Client: The target is 30S ribosomal protein S25e from a Thermoprotei archaeon: MGGTKKKTISQMEKQQKLKERKEKEKAERERRKREEKEQRDRSVKMVAASEEQIKIIEQEALNNGYVTPYTVASKLNVRLSVAKILLRDAEARGVIRLVSKSPRAIIYAPAKVAVAASAK

The starting minibinder is: SEEESRRLRREVDRLLRRLNRIVDRAEEVAERRELSPELEREFFRLRLEVNEVFTNYRLSLMAGGRNFRGFIRQAREHYRRWRNFLRLIQ

In silico complex, binder last:
Amino acid sequence: MGGTKKKTISQMEKQQKLKERKEKEKAERERRKREEKEQRDRSVKMVAASEEQIKIIEQEALNNGYVTPYTVASKLNVRLSVAKILLRDAEARGVIRLVSKSPRAIIYAPAKVAVAASAK
Amino acid sequence: SEEESRRLRREVDRLLRRLNRIVDRAEEVAERRELSPELEREFFRLRLEVNEVFTNYRLSLMAGGRNFRGFIRQAREHYRRWRNFLRLIQ
């Protein structure tokens, strides 16, 4: 009944170490891919405003005459950093315009409504 | 008088710069510390309310408003609240 060659103990240990190395490499690649996917997901979410979010920002600006990052963060229930990105995107789309930028006072107005200037 | 209004405006500007610095300091500390849920809520509320002071001041200037004494009082009040908060989280 001739034979199948049996692997030596040394050959079995070598194959096992190679298999473990390949599994470790595969696990590391999968971890990196997962980390890269999570990074991309965060970047896309922080860069793009949805059409619904832009409409809410425009409506808020029209209703109040202005919006700020805190107004948007509260209204949309997002972090302040996200609110700032959304406002820049809304400005880029032409629905709002920047009317004041100073420490702690970033103010946008509706693009179609002029903010009255005051004179001293 | 116009001279008094300019003096008061300069005072508001000075006080708001001081207030901004202590808010910056508190934000730096809060970034490095884990705050309890209660402190996180107070932190958010303090930031919201101080943003209203800065925003309302700019809006008032744009509208030609001269209620600088009111903004001096608000700036001083918020400075005390932020100083107390900073001591709690340091």

Consultant: Every structure here, and every verdict on binding, is computed rather than measured.

Client: Binder Val23, in helix 1, rests against target Arg104, and binder Thr55, in helix 2, against target Tyr66 and Ile107. True or false: with V23Q/T55R, predicted binding falls below that of the start.

Consultant: True, it is predicted to bind less well, so the start remains the current lead. No reliable binding position emerges. Both swaps put longer, polar side chains into packing sites, and either could be responsible.

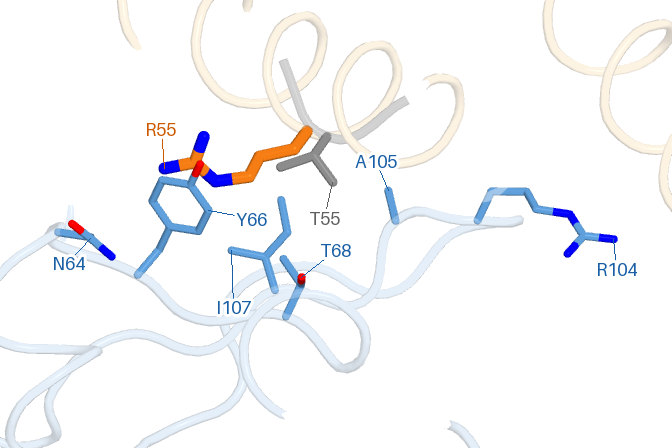
T55R laid onto the earlier pose near target Tyr66 and Ile107, with the old side chain gray, the new one orange and target residues blue. The close-ups each come from a single predicted structure, whose polar contacts are dashed; the text counts only contacts that most of the models share.

Client: Binder Gly70, in helix 3, has no steady target contact. Could you check whether G70S gives the target a stronger partner?

Consultant: No, an equivalent one by prediction, and it isn't kept. Serine doesn't engage the target either. Binder Thr55 loses touch with target Tyr66, at no apparent cost.

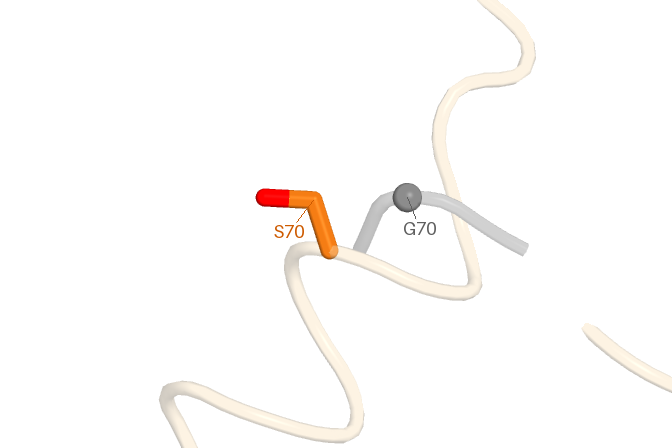
G70S, with no target residue close enough to draw.

Client: Binder Arg47, in helix 2, lies against target Tyr70. Does the R47Q mutant still hold on as well as before?

Consultant: Yes, and even better in the predictions, so it becomes the current lead. Glutamine still meets target Tyr70. It may help by preserving that packing while removing a positive charge near a target rich in lysine and arginine.

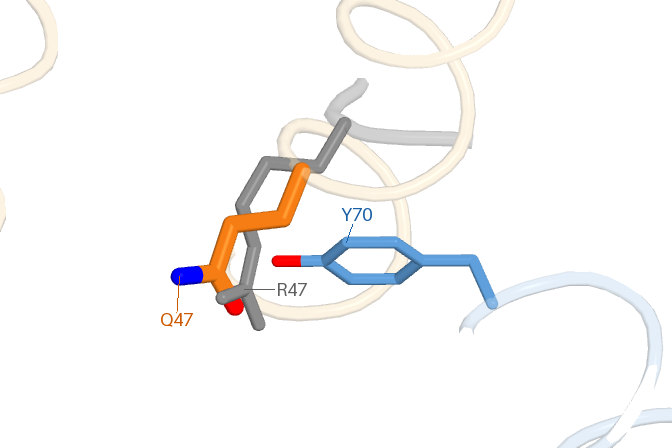
R47Q beside target Tyr70.

Client: Binder Glu34 sits in a loop, without lasting target contact. Is it true that E34G would leave binding unaffected?

Consultant: Yes, predicted binding is essentially unaffected, and the swap is set aside. Glycine also stays clear of the target, and the loop probably tolerates its flexibility.

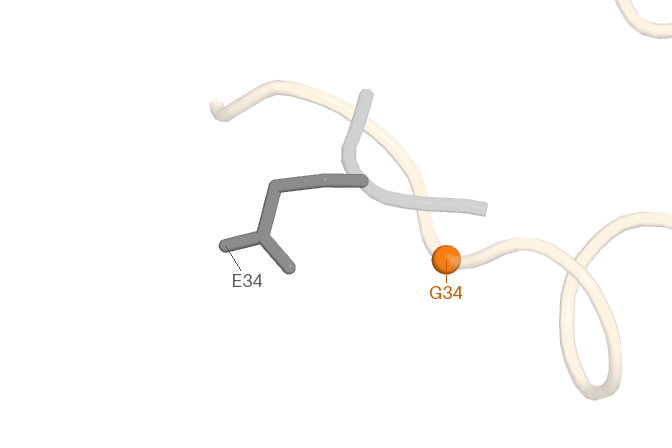
E34G, with no target residue in drawing range.

Client: Binder Val50, in helix 2, makes no consistent target contact. Rank V50A against the current lead: which binds more strongly?

Consultant: The current lead is predicted to, and it stays. The mutant has no dependable placement. No direct contact explains this, though the smaller alanine might weaken packing between the binder's helices.

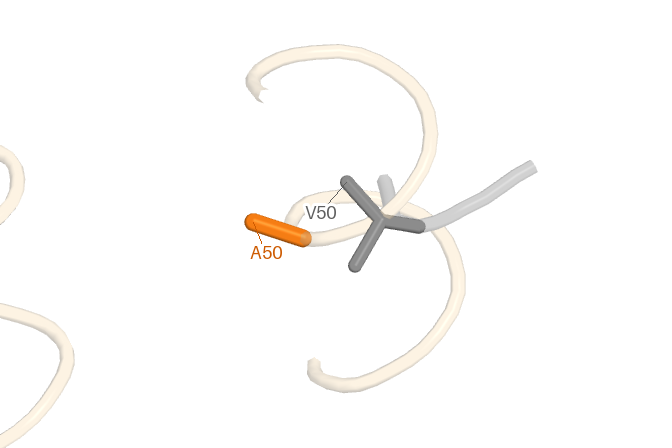
V50A, with no target residue near enough to show.

Client: I'm deciding whether to order F54L. Binder Phe54, in helix 2, presses against target Arg104. Is binding better or worse?

Consultant: Worse; predicted binding drops, so phenylalanine stays. Leucine still reaches target Arg104, but a flat aromatic ring probably suits arginine's positively charged group better than a branched aliphatic chain does.

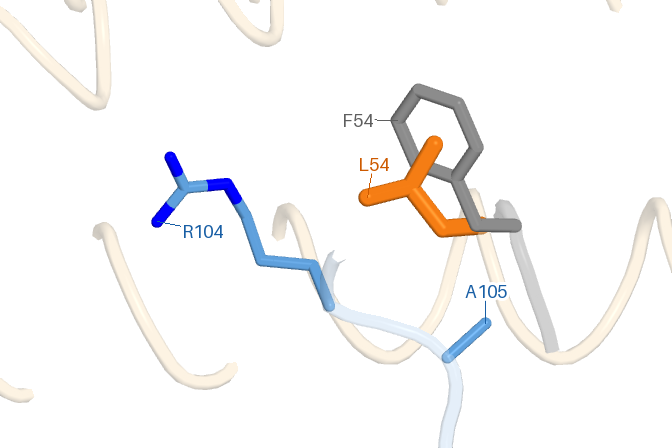
F54L near target Arg104 and Ala105.

Client: Binder Asp24, in helix 1, forms a salt bridge with target Arg104, while binder Phe44, in helix 2, has no steady target contact. True or false: D24P/F44L no longer binds as well as the current lead.

Consultant: True, it is expected to bind less well, and neither swap is kept. No convincing complex forms. Proline removes the charge and tends to break helices, making it the likelier cause, though the swaps aren't separated.

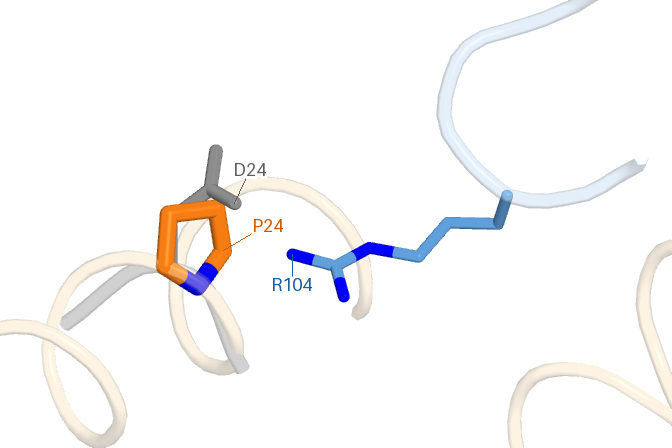
D24P overlaid on the earlier pose beside target Arg104.

Client: Binder Val23 touches target Arg104, and binder Thr55 started out against target Tyr66 and Ile107. Could you check whether V23L/T55A makes a stronger partner?

Consultant: Yes, a stronger predicted partner, and now the current lead. Leucine keeps contact with target Arg104, and alanine with target Ile107. Elsewhere, binder Phe44 now meets target Ser74, and binder Asn51 hydrogen-bonds to target Thr68. Alanine may let helix 2 settle closer while leucine fills more space, but neither can be credited alone.

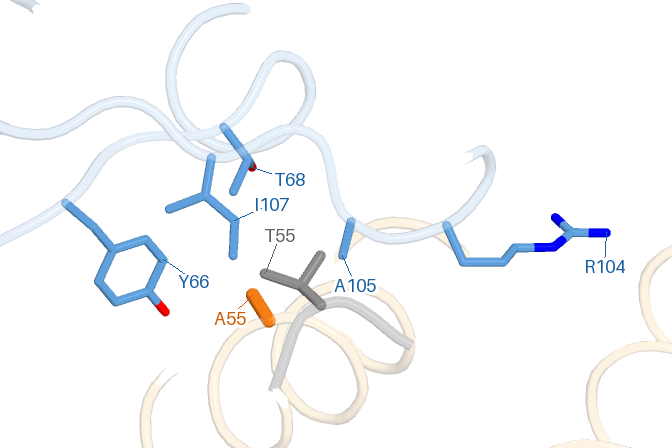
T55A among target Tyr66, Thr68 and Ile107.

Client: Binder Gln47 leans on target Tyr70. Does the Q47I mutant still hold onto the target as well?

Consultant: No, it is predicted to hold on less well, so glutamine stays. The binder sits differently, with isoleucine against target Ser81 and Ile85. A branched hydrophobic side chain may favor that other patch over the original fit.

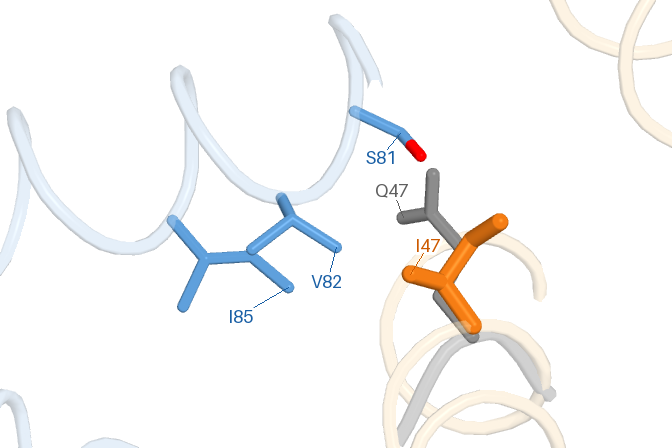
Q47I near target Ser81, Val82 and Ile85, with the old binder laid onto the new pose.

Client: Binder Glu52, in helix 2, only grazes target Tyr66. Is it true that E52F would leave binding unaffected?

Consultant: No, predicted binding would rise, and this becomes the current lead. Phenylalanine settles against target Thr71, which binder Leu48 now reaches too. The ring probably extends the packed surface where glutamate offered little.

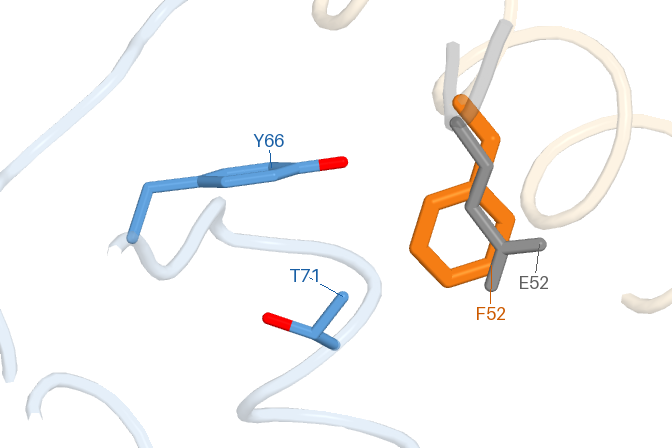
E52F beside target Tyr66 and Thr71.

Client: Binder Asn20, in helix 1, hydrogen-bonds to target Arg104, and binder Gln47 contacts target Tyr70. How does N20D/Q47P rank against the current lead?

Consultant: The current lead binds far more strongly in the predictions and is retained. The mutant finds no clear docking position. Proline probably distorts helix 2 at the interface, although this pair alone cannot show what each swap does.

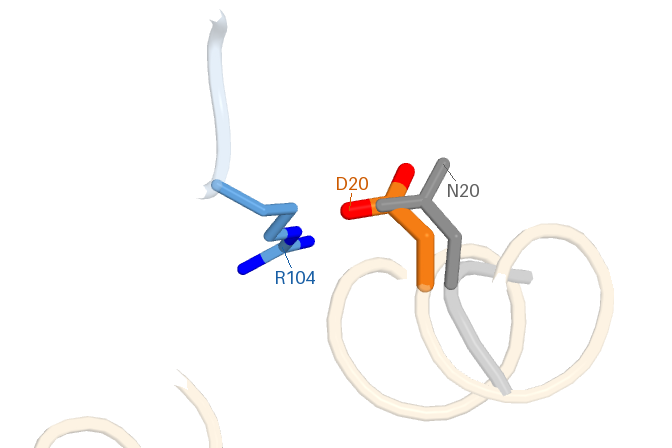
N20D superimposed on the earlier pose next to target Arg104.

Client: I'm considering ordering H78Q. Binder His78, in helix 3, has no regular target contact. Does it bind better or worse?

Consultant: Worse; computed binding drops, so histidine stays. Glutamine makes no steady contact either, so the interface doesn't explain the loss.

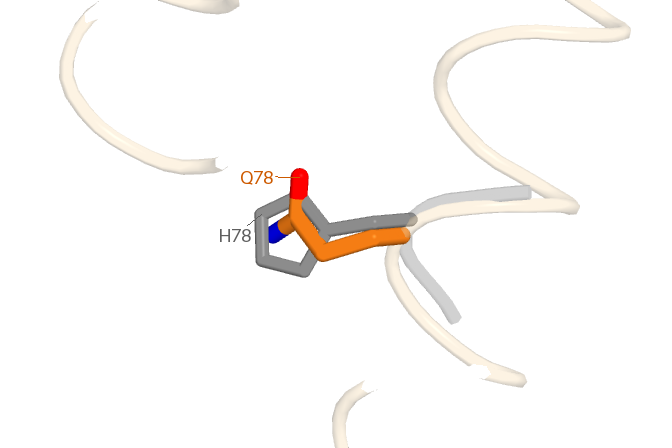
H78Q, with no target residue close enough to appear.

Client: Binder Glu34 is off the interface, and binder Phe54 rests on target Arg104. True or false: E34D/F54N no longer binds as well as the current lead.

Consultant: True, it is predicted to bind far less well and is dropped. No trustworthy pose remains. Losing the ring is the likelier cause, since the loop tolerated glycine whereas leucine already fell short at position 54.

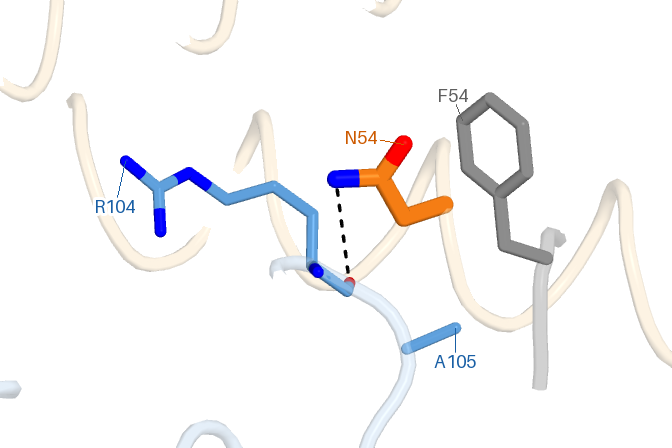
F54N near target Arg104 and Ala105.

Client: Binder Asp24 pairs its charge with target Arg104. Could you check whether D24Q gives the target a stronger partner?

Consultant: No, a far weaker one by prediction, so aspartate stays. The mutant cannot be placed reliably. Glutamine suits helices but is neutral, which suggests that the salt bridge itself matters.

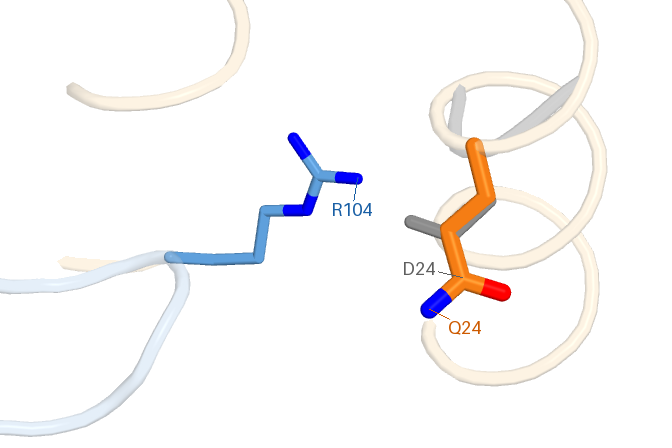
D24Q laid onto the earlier pose beside target Arg104.

Client: Binder Leu23 touches target Arg104. Binder Arg58, in helix 2, hydrogen-bonds to target Ser100 and lies against target Ile107. Does L23V/R58K still hold on as well?

Consultant: No, its modelled hold is far weaker, and neither swap is kept. Valine still meets target Arg104, and lysine touches target Ser100 and Ile107, but the hydrogen bond is gone. Lysine may lack the reach and geometry for it, and the smaller valine may add to the loss.

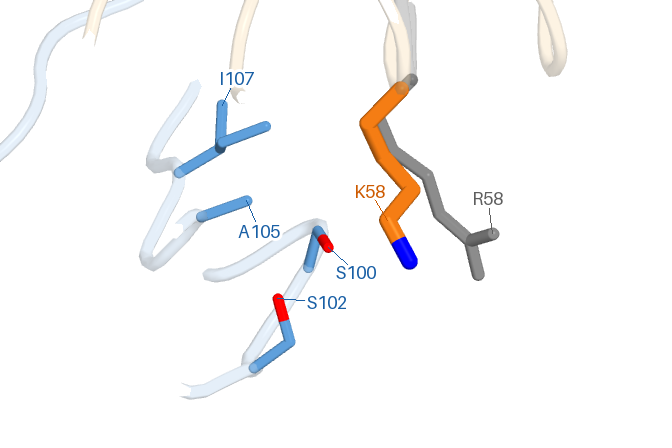
R58K near target Ser100 and Ile107.

Client: With binder Leu23 nestled against target Arg104, is it true that L23D would leave binding unaffected?

Consultant: No, predicted binding would drop sharply, so leucine stays. No well-defined complex emerges. Although aspartate can pair with arginine, this position seems to need hydrophobic packing, and aspartate also favors helices less.

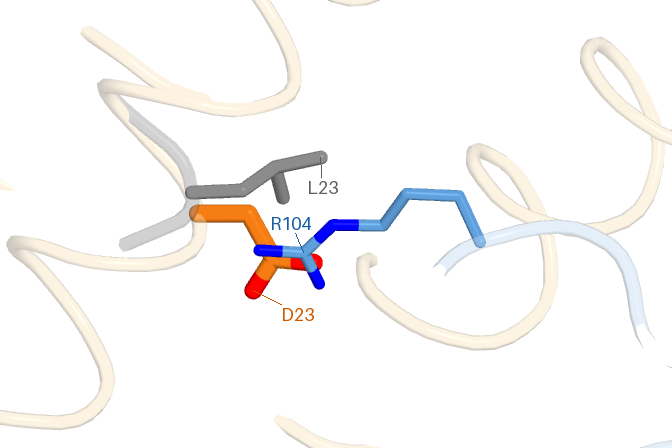
L23D overlaid on the earlier pose near target Arg104.

Client: Binder Phe54 contacts target Arg104, and binder Ala55 currently touches target Tyr66 and Ile107. Rank F54Y/A55I against the current lead.

Consultant: The current lead is predicted to bind far more strongly and stays. Tyrosine still meets target Arg104, and isoleucine adds target Thr68 and Ala105. However, binder Phe44 loses target Ala73 and Ser74, and binder Leu48 loses target Thr71. Bulk at 55 may lever helix 2 away, though tyrosine's hydroxyl could also contribute.

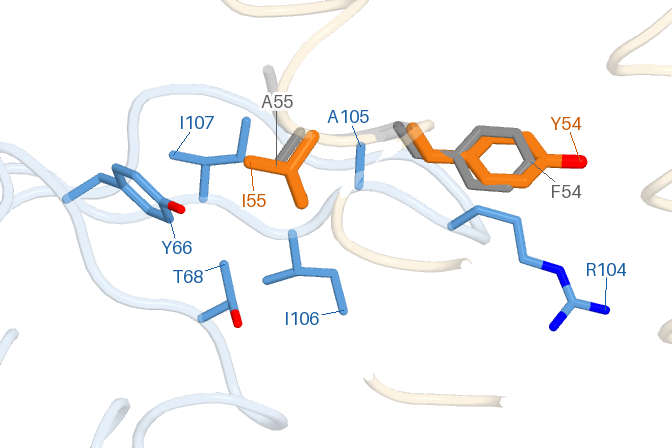
F54Y/A55I among target Tyr66, Thr68, Arg104, Ala105 and Ile107.

Client: I might order L48M. Binder Leu48, in helix 2, sits against target Tyr70 and Thr71. Better or worse?

Consultant: Much worse; expected binding falls steeply, so leucine stays. Methionine retains only target Tyr70, while binder Phe44 loses target Ser74 and binder Phe52 loses target Thr71. Leucine's branched shape probably helps seat this whole stretch.

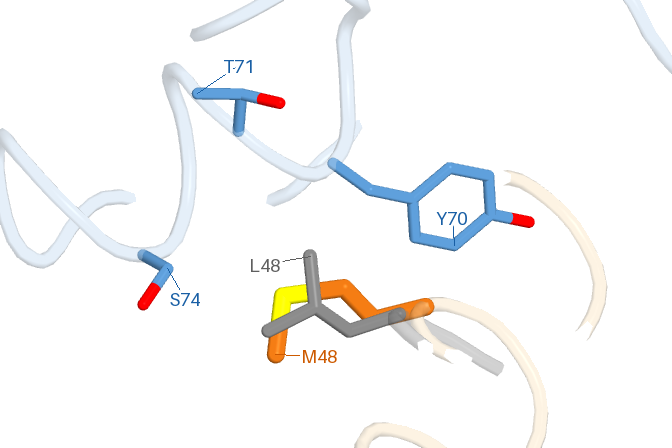
L48M beside target Tyr70, Thr71 and Ser74.

Client: Binder Asn20 hydrogen-bonds to target Arg104, while binder Phe43, in helix 2, has no steady target contact. True or false: N20D/F43L no longer binds as well as the current lead.

Consultant: False; it is predicted to bind better, and both swaps are kept. Aspartate forms a salt bridge with target Arg104, while leucine stays off the interface. The charge pairing plausibly explains the gain, though F43L may contribute. This also points to proline as the problem in N20D/Q47P.

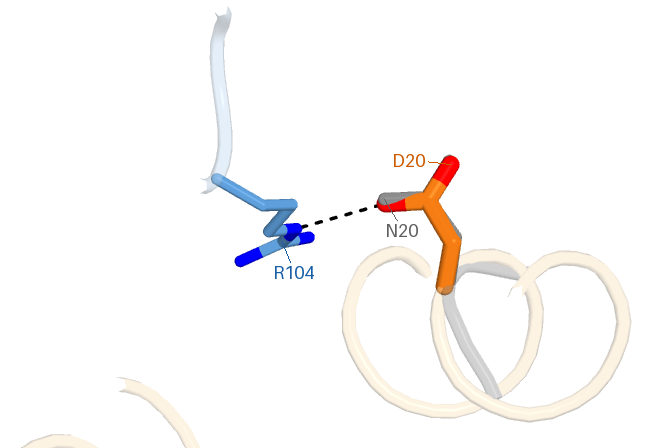
N20D beside target Arg104.

Client: Which design comes out best overall?

Consultant: The one carrying N20D/L23V's counterpart V23L aside, the full set of changes is N20D/V23L/F43L/R47Q/E52F/T55A. It has a confidently modelled interface and is predicted to bind far better than the start: SEEESRRLRREVDRLLRRLDRILDRAEEVAERRELSPELERELFRLQLEVNFVFANYRLSLMAGGRNFRGFIRQAREHYRRWRNFLRLIQ

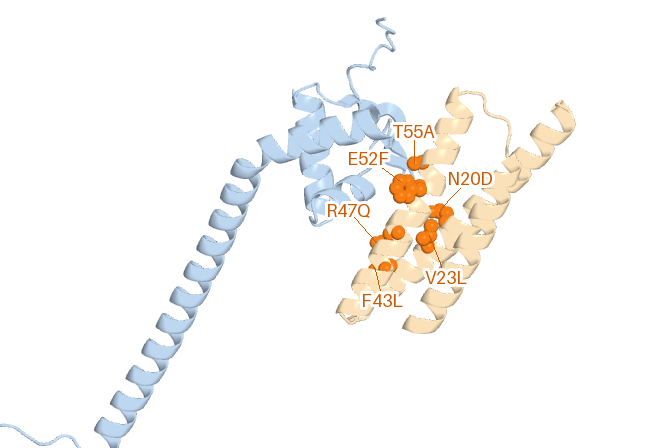
The final complex, with the target pale blue, the binder pale orange and side chains that differ from the start as orange spheres.

Client: What does this target want from a binder?

Consultant: The predictions favor surrounding target Arg104 with both charge and packing. The binder supplies salt bridges from Asp20, Asp24 and Glu27, hydrophobic contact from Leu23, and an aromatic ring from Phe54.

Along helix 2, they favor a close fit. Binder Phe44, Gln47, Leu48 and Phe52 cover the target helix around Tyr70, Thr71 and Ser74, with neutral glutamine preferred at 47 and branched leucine at 48. The binder's small Ala55, alongside Leu59, meets target Tyr66 and Ile107. Binder Asn51, Asn56 and Arg58 hydrogen-bond to target Thr68, Tyr66 and Ser100, respectively. Binder positions 27, 51, 56 and 59 are never varied, so their roles rest on modelled contacts alone.

The predictions disfavor neutralizing binder position 24, putting aspartate at 23, removing the ring at 54, and placing isoleucine at 47 or methionine at 48. Paired swaps also argue, less directly, against helix prolines, bulk at 55 and lysine at 58. Even binder residues without steady target contact, such as Val50 and His78, can cost predicted binding when changed.